An exposed β-strand beside a helix poses two chemical problems for a binder: the strand's backbone needs hydrogen-bond partners, and the surrounding side chains need a surface of complementary shape and polarity. Such a site lay on the target here, a transposase IS110-like N-terminal domain-containing protein from Gammaproteobacteria, and the binder was a 71-residue miniprotein. All structures and binding outcomes were estimated by computation, and none was measured.

Target sequence: MTIQTYFGLDNDENSWLLVQRSEGTTVFLRRFKNTVDGLDELSKFIKSRCEKPRIYIKSTGCAALGLLKYLCGIPGIEVVFISQAGFKQYQTCLPKSIIRNSKATSFEAEILADCAERMI

Starting binder: QIDNPDYSFSVKGNKIRVITAEPDPSIPEKVRARNRDIVAYGLAGIAAADDDPEKKQKYIDFLEKHLPNLQ

Predicted complex (target, then binder):
Amino acid sequence: MTIQTYFGLDNDENSWLLVQRSEGTTVFLRRFKNTVDGLDELSKFIKSRCEKPRIYIKSTGCAALGLLKYLCGIPGIEVVFISQAGFKQYQTCLPKSIIRNSKATSFEAEILADCAERMI
Amino acid sequence: QIDNPDYSFSVKGNKIRVITAEPDPSIPEKVRARNRDIVAYGLAGIAAADDDPEKKQKYIDFLEKHLPNLQ
Repeated sequence: MTIQTYFGLDNDENSWLLVQRSEGTTVFLRRFKNTVDGLDELSKFIKSRCEKPRIYIKSTGCAALGLLKYLCGIPGIEVVFISQAGFKQYQTCLPKSIIRNSKATSFEAEILADCAERMI
Repeated sequence: QIDNPDYSFSVKGNKIRVITAEPDPSIPEKVRARNRDIVAYGLAGIAAADDDPEKKQKYIDFLEKHLPNLQ
């Protein structure tokens, strides 16, 4: 039985924050530099962690090109881009208790991982 | 939807989905790397276009042109 694993990836200018969620809990959180070495580490980490990774990423500027070159090399990976408008719509459906944590730097990555787990 | 043995690509509403298959080991690594770069370029363009439908369609057209010819 192949286990699906759910990730969110959120970009700041020089790094990617990878979050894994399972059954409503953040089980992993790590930042990777947006460099050749950092993206290689991120790719190897995802590859080693599961056979069927599902990754939600919010639509961003050109920062994703380097990342995608590495992710598209992972067999069985599912990458989903959600638009800024779609991401905002999902946020409006969240319970107010979740919105209370909206100031954390990991908040958007955690929401993206939640999208991966809850949405097809 | 684009037919390619190594990639499943679809656009639906606010989401763009790509699923990769297990690589065919008979295909040279240089060819697989080039195909990954083409797919990555198209996807990054779609992601950067966000909710601009004209720019998004440009990169969708790019992938539709090149993906059937990936080896």

In the starting design, binder residues 14 to 20 paired with the target backbone from G76 to S83, while a binder helix laid R36, A40 and A44 against target L65, L68, K69, C72 and G73. Each mutant was built on the running best, initially this design, and compared with it. Every residue named below with a number up to 51 belongs to the binder, and every higher number to the target.

## Mutant 1

Following K15Y and I19M, the binder was predicted to bind more tightly. Tyrosine gave up the lysine's hydrogen bond to the backbone of target I120, but kept Y56 and V80 and reached I82 and M119. M19 lay against target E78, as isoleucine had. Wider nonpolar contact may have offset hydrogen bonds lost here and at T20 and D50, although neither substitution was tested alone. Both were carried forward.

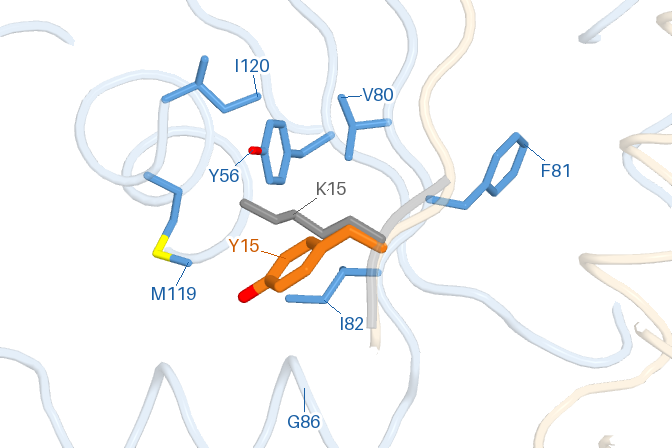
K15Y near target Y56, V80, I82 and M119, with the old side chain gray, the new one orange and target residues blue. The close-ups each come from a single predicted structure, whose polar contacts are dashed; the text counts only contacts that most of the models share.

## Mutant 2

With Y15K, I16L and D50M in place, predicted binding rose. The restored lysine regained its bond to target I120. L16 kept its backbone pairing with target F81 and added side-chain packing there. In a binder loop, D50 had only grazed the target, whereas M50 rested on S59, F81 and S83. Covering the F81 ring with two nonpolar side chains plausibly helped. This mutant became the running best.

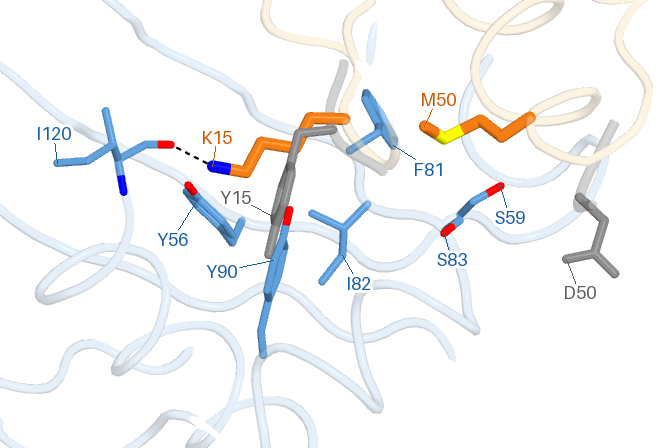
Y15K and D50M with target S59, F81, S83, Y90 and I120.

## Mutant 3

The predicted interface for K15Q, T20F and Y41F was worse than that of the running best. Q15 kept target V80 but lost Y90 and I120. F20 preserved the strand pairing but lacked threonine's hydroxyl for bonding to the target backbone. Helix position 41 only skimmed target L65 either way. The loss could not be assigned to one substitution, and all were discarded.

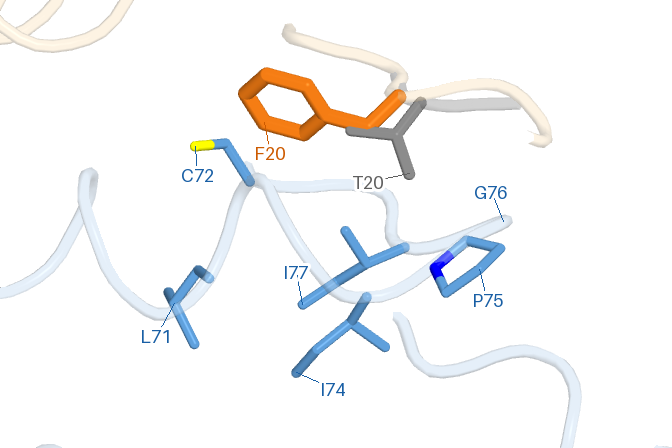
T20F beside target C72, I74, G76 and I77.

## Mutant 4

The P23L and A47H variant showed greatly reduced binding in the model and was dropped. L23 met target P75 as proline had. H47 added contacts with target S59, T60, G61 and A64, yet neighboring A48 lost G61 and M50 lost F81. The imidazole may have crowded a space suited to a methyl group, while removing proline may have loosened its loop.

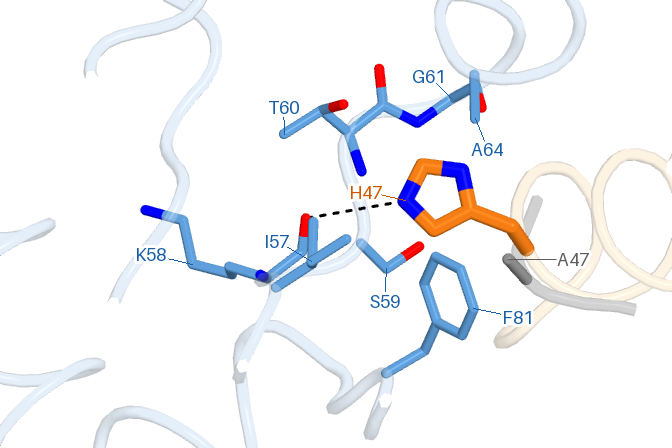
A47H among target S59, T60, G61, A64 and F81.

## Mutant 5

Carrying N14S, K15L and V39I, the binder was impaired in predicted binding. S14 kept the backbone bond to target S83 but lost asparagine's additional bond there and its contact with G86. L15 touched target V80 and I82 but could not bond to I120, and I39 made no steady contact. Weaker anchoring at this end of the strand was one possible cause. None was kept.

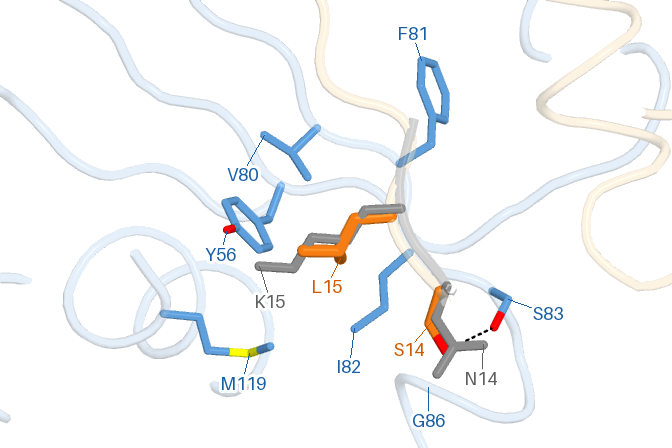
K15L and N14S near target V80, I82, S83 and G86.

## Mutant 6

Modeling suggested that, upon Y41R and M50Y, the binder lost affinity. R41 gained packing against target L65, and D37 formed a salt bridge with K69. Y50, however, retained only S83 of methionine's three partners, so a rigid ring probably fitted beside target F81 less well than a flexible chain. The running best stood.

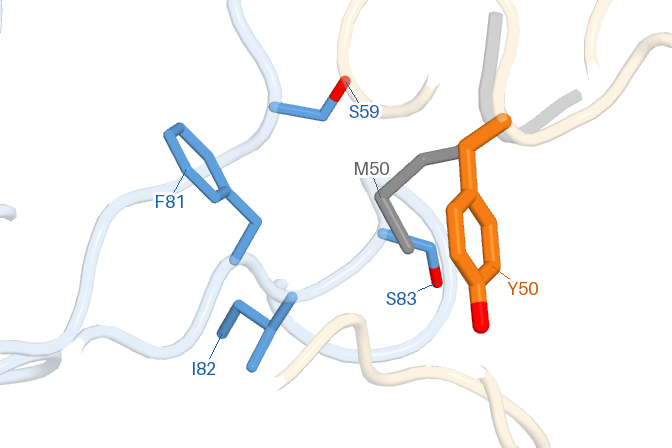
M50Y with target S59, F81 and S83.

## Mutant 7

Following T20V and E22M, the binder was expected to bind about as tightly as the running best, and was not adopted. Valine, shaped like threonine but without a hydroxyl, kept the packing on target C72 and I77 and the backbone pairing. M22 replaced glutamate against target P75. The threonine's side-chain hydrogen bonds thus appeared dispensable, at least in this combination.

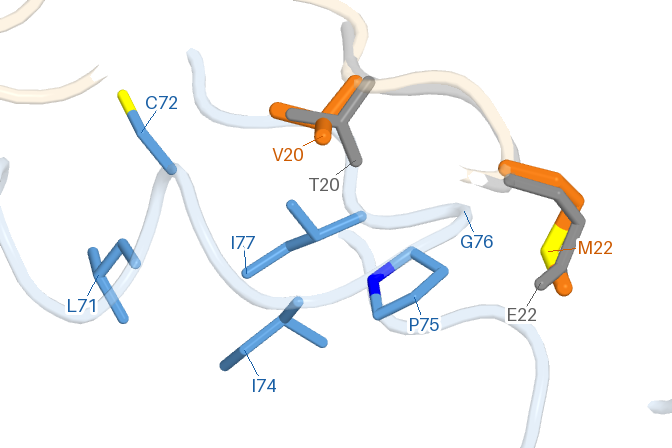
T20V and E22M near target C72, P75, G76 and I77.

## Mutant 8

With K15F, R17Y and M19L in place, predicted binding stayed about level. F15 covered target Y56, V80, I82 and M119, and L19 still met E78. Y17 gave up arginine's salt bridge to target E78 but also removed a positive charge from beside R54, changes that may have roughly canceled. The running best was retained.

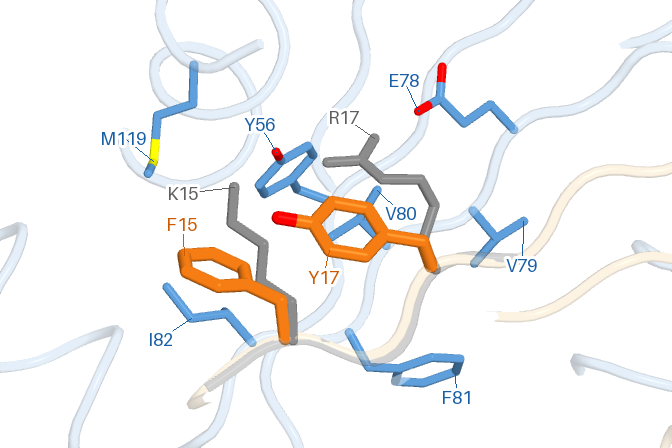
K15F and R17Y near target Y56, E78, V80, I82 and M119.

## Mutant 9

The predicted interface for N14D and L43Y was better than that of the running best. D14 preserved both hydrogen bonds to target S83 and packed against it instead of G86; a carboxylate is a good acceptor for a serine hydroxyl. On the binder helix, L43 had hardly reached the target, whereas Y43 settled on C72, as did V39. Either substitution could have supplied the gain, and both were carried forward.

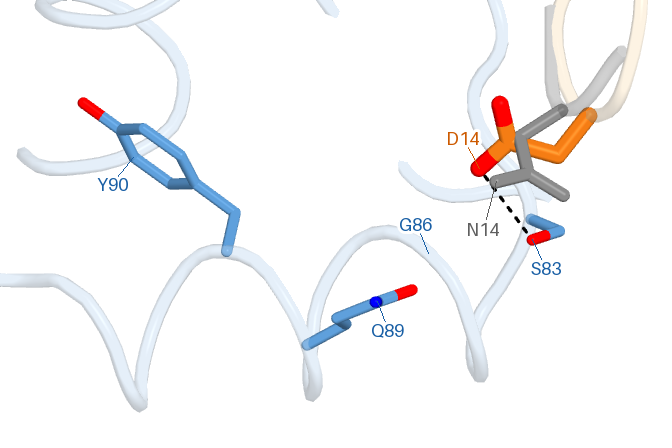
N14D beside target S83, G86, Q89 and Y90.

## Mutant 10

The K15W and A44W variant showed sharply reduced predicted binding and was set aside. W15 reached the same four target residues as tyrosine and phenylalanine had. W44 added target A64 and backbone bonds to T60 and G61, but M50 lost S59 and F81. Since aromatic rings had been accommodated at 15, bulk at 44 was the likelier cause.

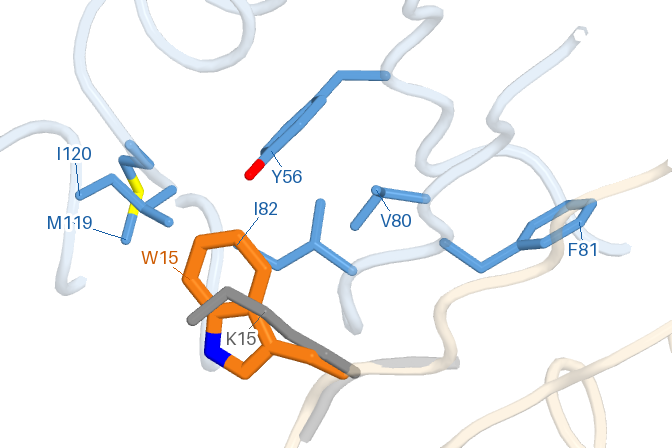
K15W against target Y56, V80, I82 and M119.

## Mutant 11

Carrying V18W, M19L and Y41F, the binder was severely impaired in predicted binding and took a different pose. V18 had paired with and packed against target V79, whereas W18 held no steady contact. L19 left target E78, and F41 lay clear of the target. Leucine had been tolerated in mutant 8, which pointed toward the large indole disrupting the strand pairing. The mutant was discarded.

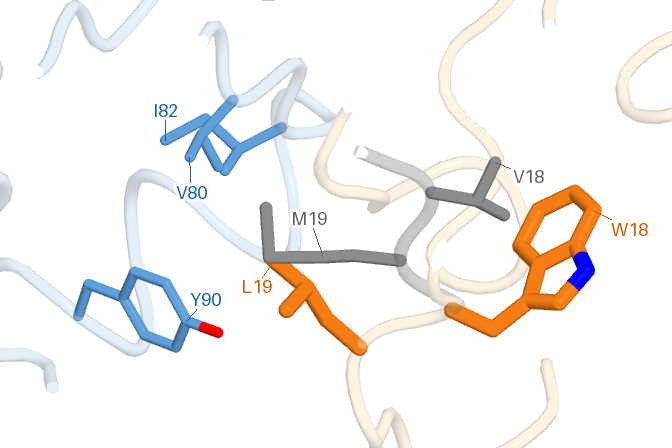
M19L and V18W with target V80, I82 and Y90, the old binder laid onto the new pose.

## Mutant 12

Modeling suggested that, upon Y7H, E22L and Y41E, the binder lost much of its affinity. H7, on the binder's first strand, gained packing with target C72, L22 slipped away from P75, and E41 remained marginal at L65. K15, V39 and M50 each lost a contact while others appeared. These scattered changes did not explain so large a fall, and nothing was kept.

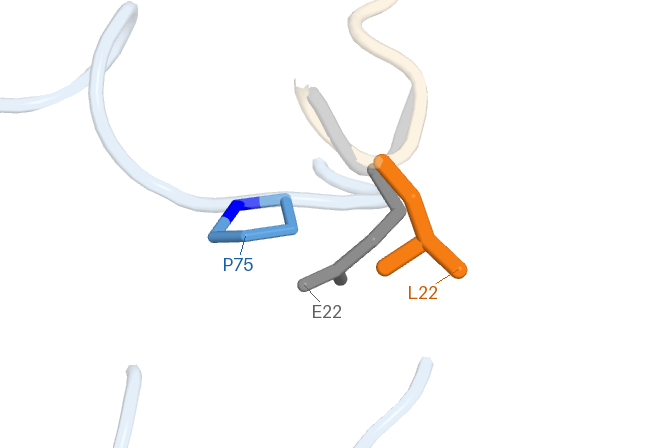
E22L beside target P75.

## Mutant 13

Following R17V, A21G and D37A, the binder was predicted to bind about as tightly as the running best, which stayed in place. V17 packed against target E78 and V80, having shed both the salt bridge and the repulsion from R54. Positions 21 and 37 remained peripheral. As in mutant 8, the arginine's charge seemed to bring little net benefit.

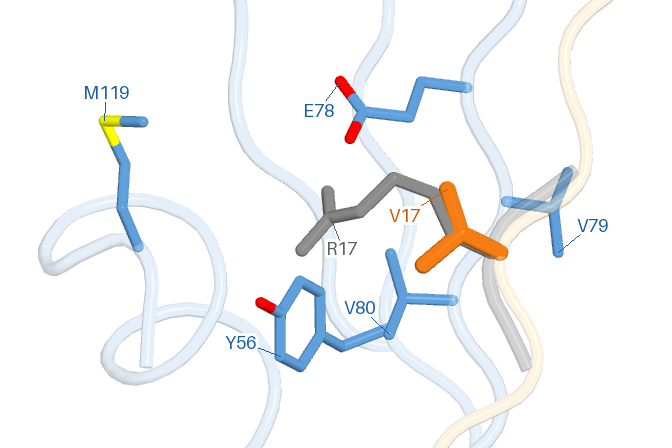
R17V near target Y56, E78 and V80.

## Mutant 14

With M19I and V39A in place, predicted binding fell. I19 still lay against target E78, but the shorter A39 no longer reached C72, and E22 lost P75. Thinner packing around C72 may have mattered, although Y7 gained contact there. Alternatively, methionine may have been the better residue at 19, consistent with mutant 1. Neither substitution was retained.

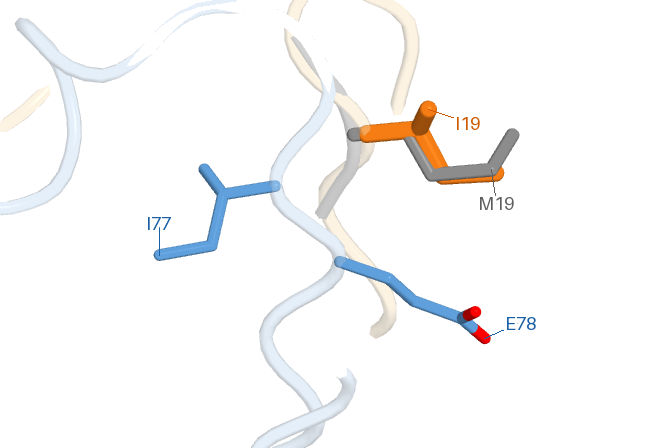
M19I beside target I77 and E78.

## Mutant 15

The predicted interface for D14N and M19D was far worse than that of the running best. N14 lost its bonds to target S83, D19 made no steady contact, and E22 and P23 left P75. Asparagine had served at 14 in earlier designs, so suspicion fell on D19: aspartate is a poor strand former and would be repelled by target E78. The mutant was dropped.

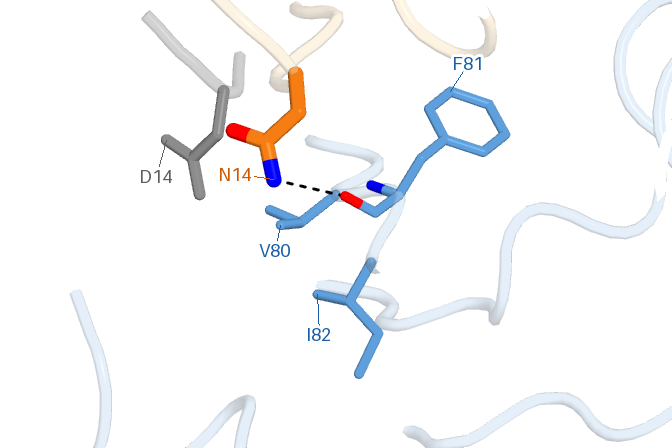
D14N with target V80, F81 and I82, the old binder laid onto the new pose.

## Mutant 16

The V18R and Y41F variant showed greatly reduced predicted binding and was not kept. It could not be placed reliably on the target, so no new contacts could be read. A long, charged side chain would be ill suited to valine's nonpolar spot against target V79, although Y41F, also present in mutant 11, could not be excluded.

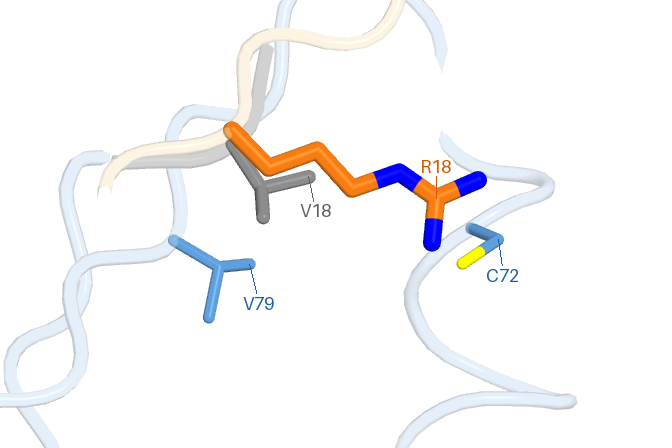
V18R with target C72 and V79.

## Mutant 17

Carrying A44V and D51Y, the binder was impaired in predicted binding. V44 extended from target L65 to A64 and L68, and Y51 gained packing and a hydrogen bond at S83. Yet M50 lost S59 and F81, just as it had alongside W44, suggesting that extra bulk at 44 displaced the following loop. The running best was unchanged.

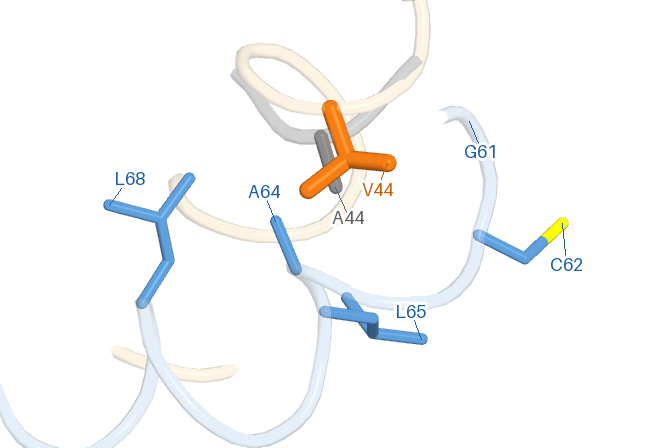
A44V against target A64, L65 and L68.

## Mutant 18

Modeling suggested that, upon Y7R and M19F, the binder lost affinity. R7 brushed target C72 as lightly as tyrosine had, and F19 took methionine's place against E78. The nearly unchanged contacts offered no explanation, and the pair was discarded.

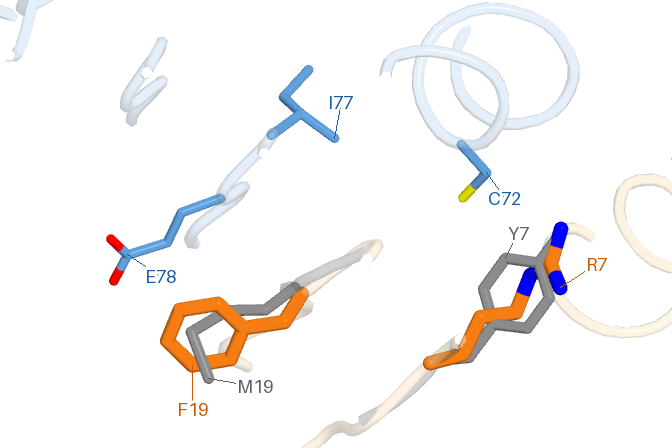
M19F and Y7R near target C72, I77 and E78.

## Mutant 19

Following D14L, M19H and E22V, the binder was predicted to bind far less tightly, and no dependable pose emerged. Leucine could not have reproduced aspartate's side-chain bond to target S83, while the other substitutions altered the contacts with E78 and P75. Their separate effects were unknown, and none was kept.

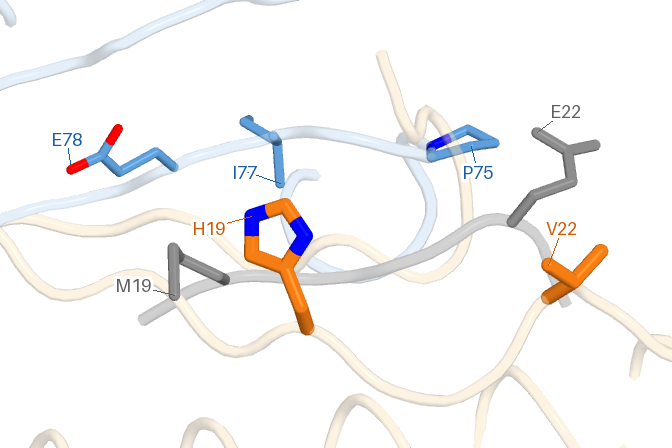
M19H and E22V near target P75, I77 and E78, the variant laid onto the earlier design's pose.

## The final design

The best design overall was mutant 9, which differed from the start by N14D, I16L, I19M, L43Y and D50M. Its interface was modeled with confidence, and its predicted binding was far better than that of the starting design.

Final binder: QIDNPDYSFSVKGDKLRVMTAEPDPSIPEKVRARNRDIVAYGYAGIAAAMDDPEKKQKYIDFLEKHLPNLQ

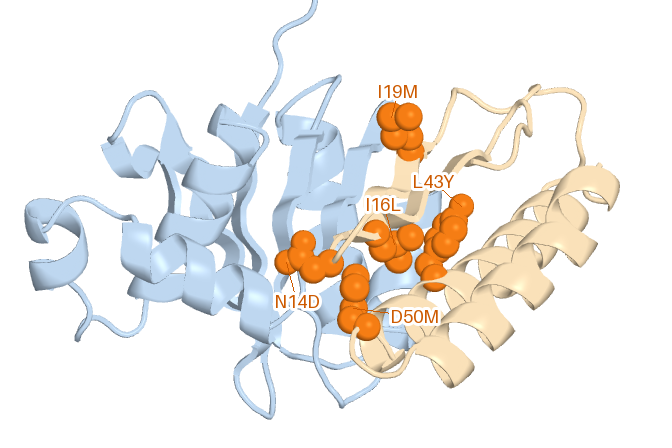
The final complex, with the target pale blue, the binder pale orange and the side chains that differ from the start as orange spheres.

Although substitutions were never tested singly, the predictions favored a consistent arrangement. Binder positions 14, 16, 18 and 20 carried the backbone pairing with target S83, F81, V79 and G76/I77. This strand did best with a hydrogen-bond acceptor such as aspartate at 14, leucine at 16, a compact valine at 18 and methionine at 19. Threonine or valine served at 20, while 15 accepted lysine or a single aromatic ring and 17 did not need a charge.

Beyond the strand, the predictions favored flexible methionine at 50 against target F81, valine at 39 and tyrosine at 43 against C72, and small alanines at 44 and 47. They disfavored bulk or charge at 18, an acid at 19 opposite target E78, and larger side chains at 44 or 47, whose extra contacts came with the loss of M50's hold on F81.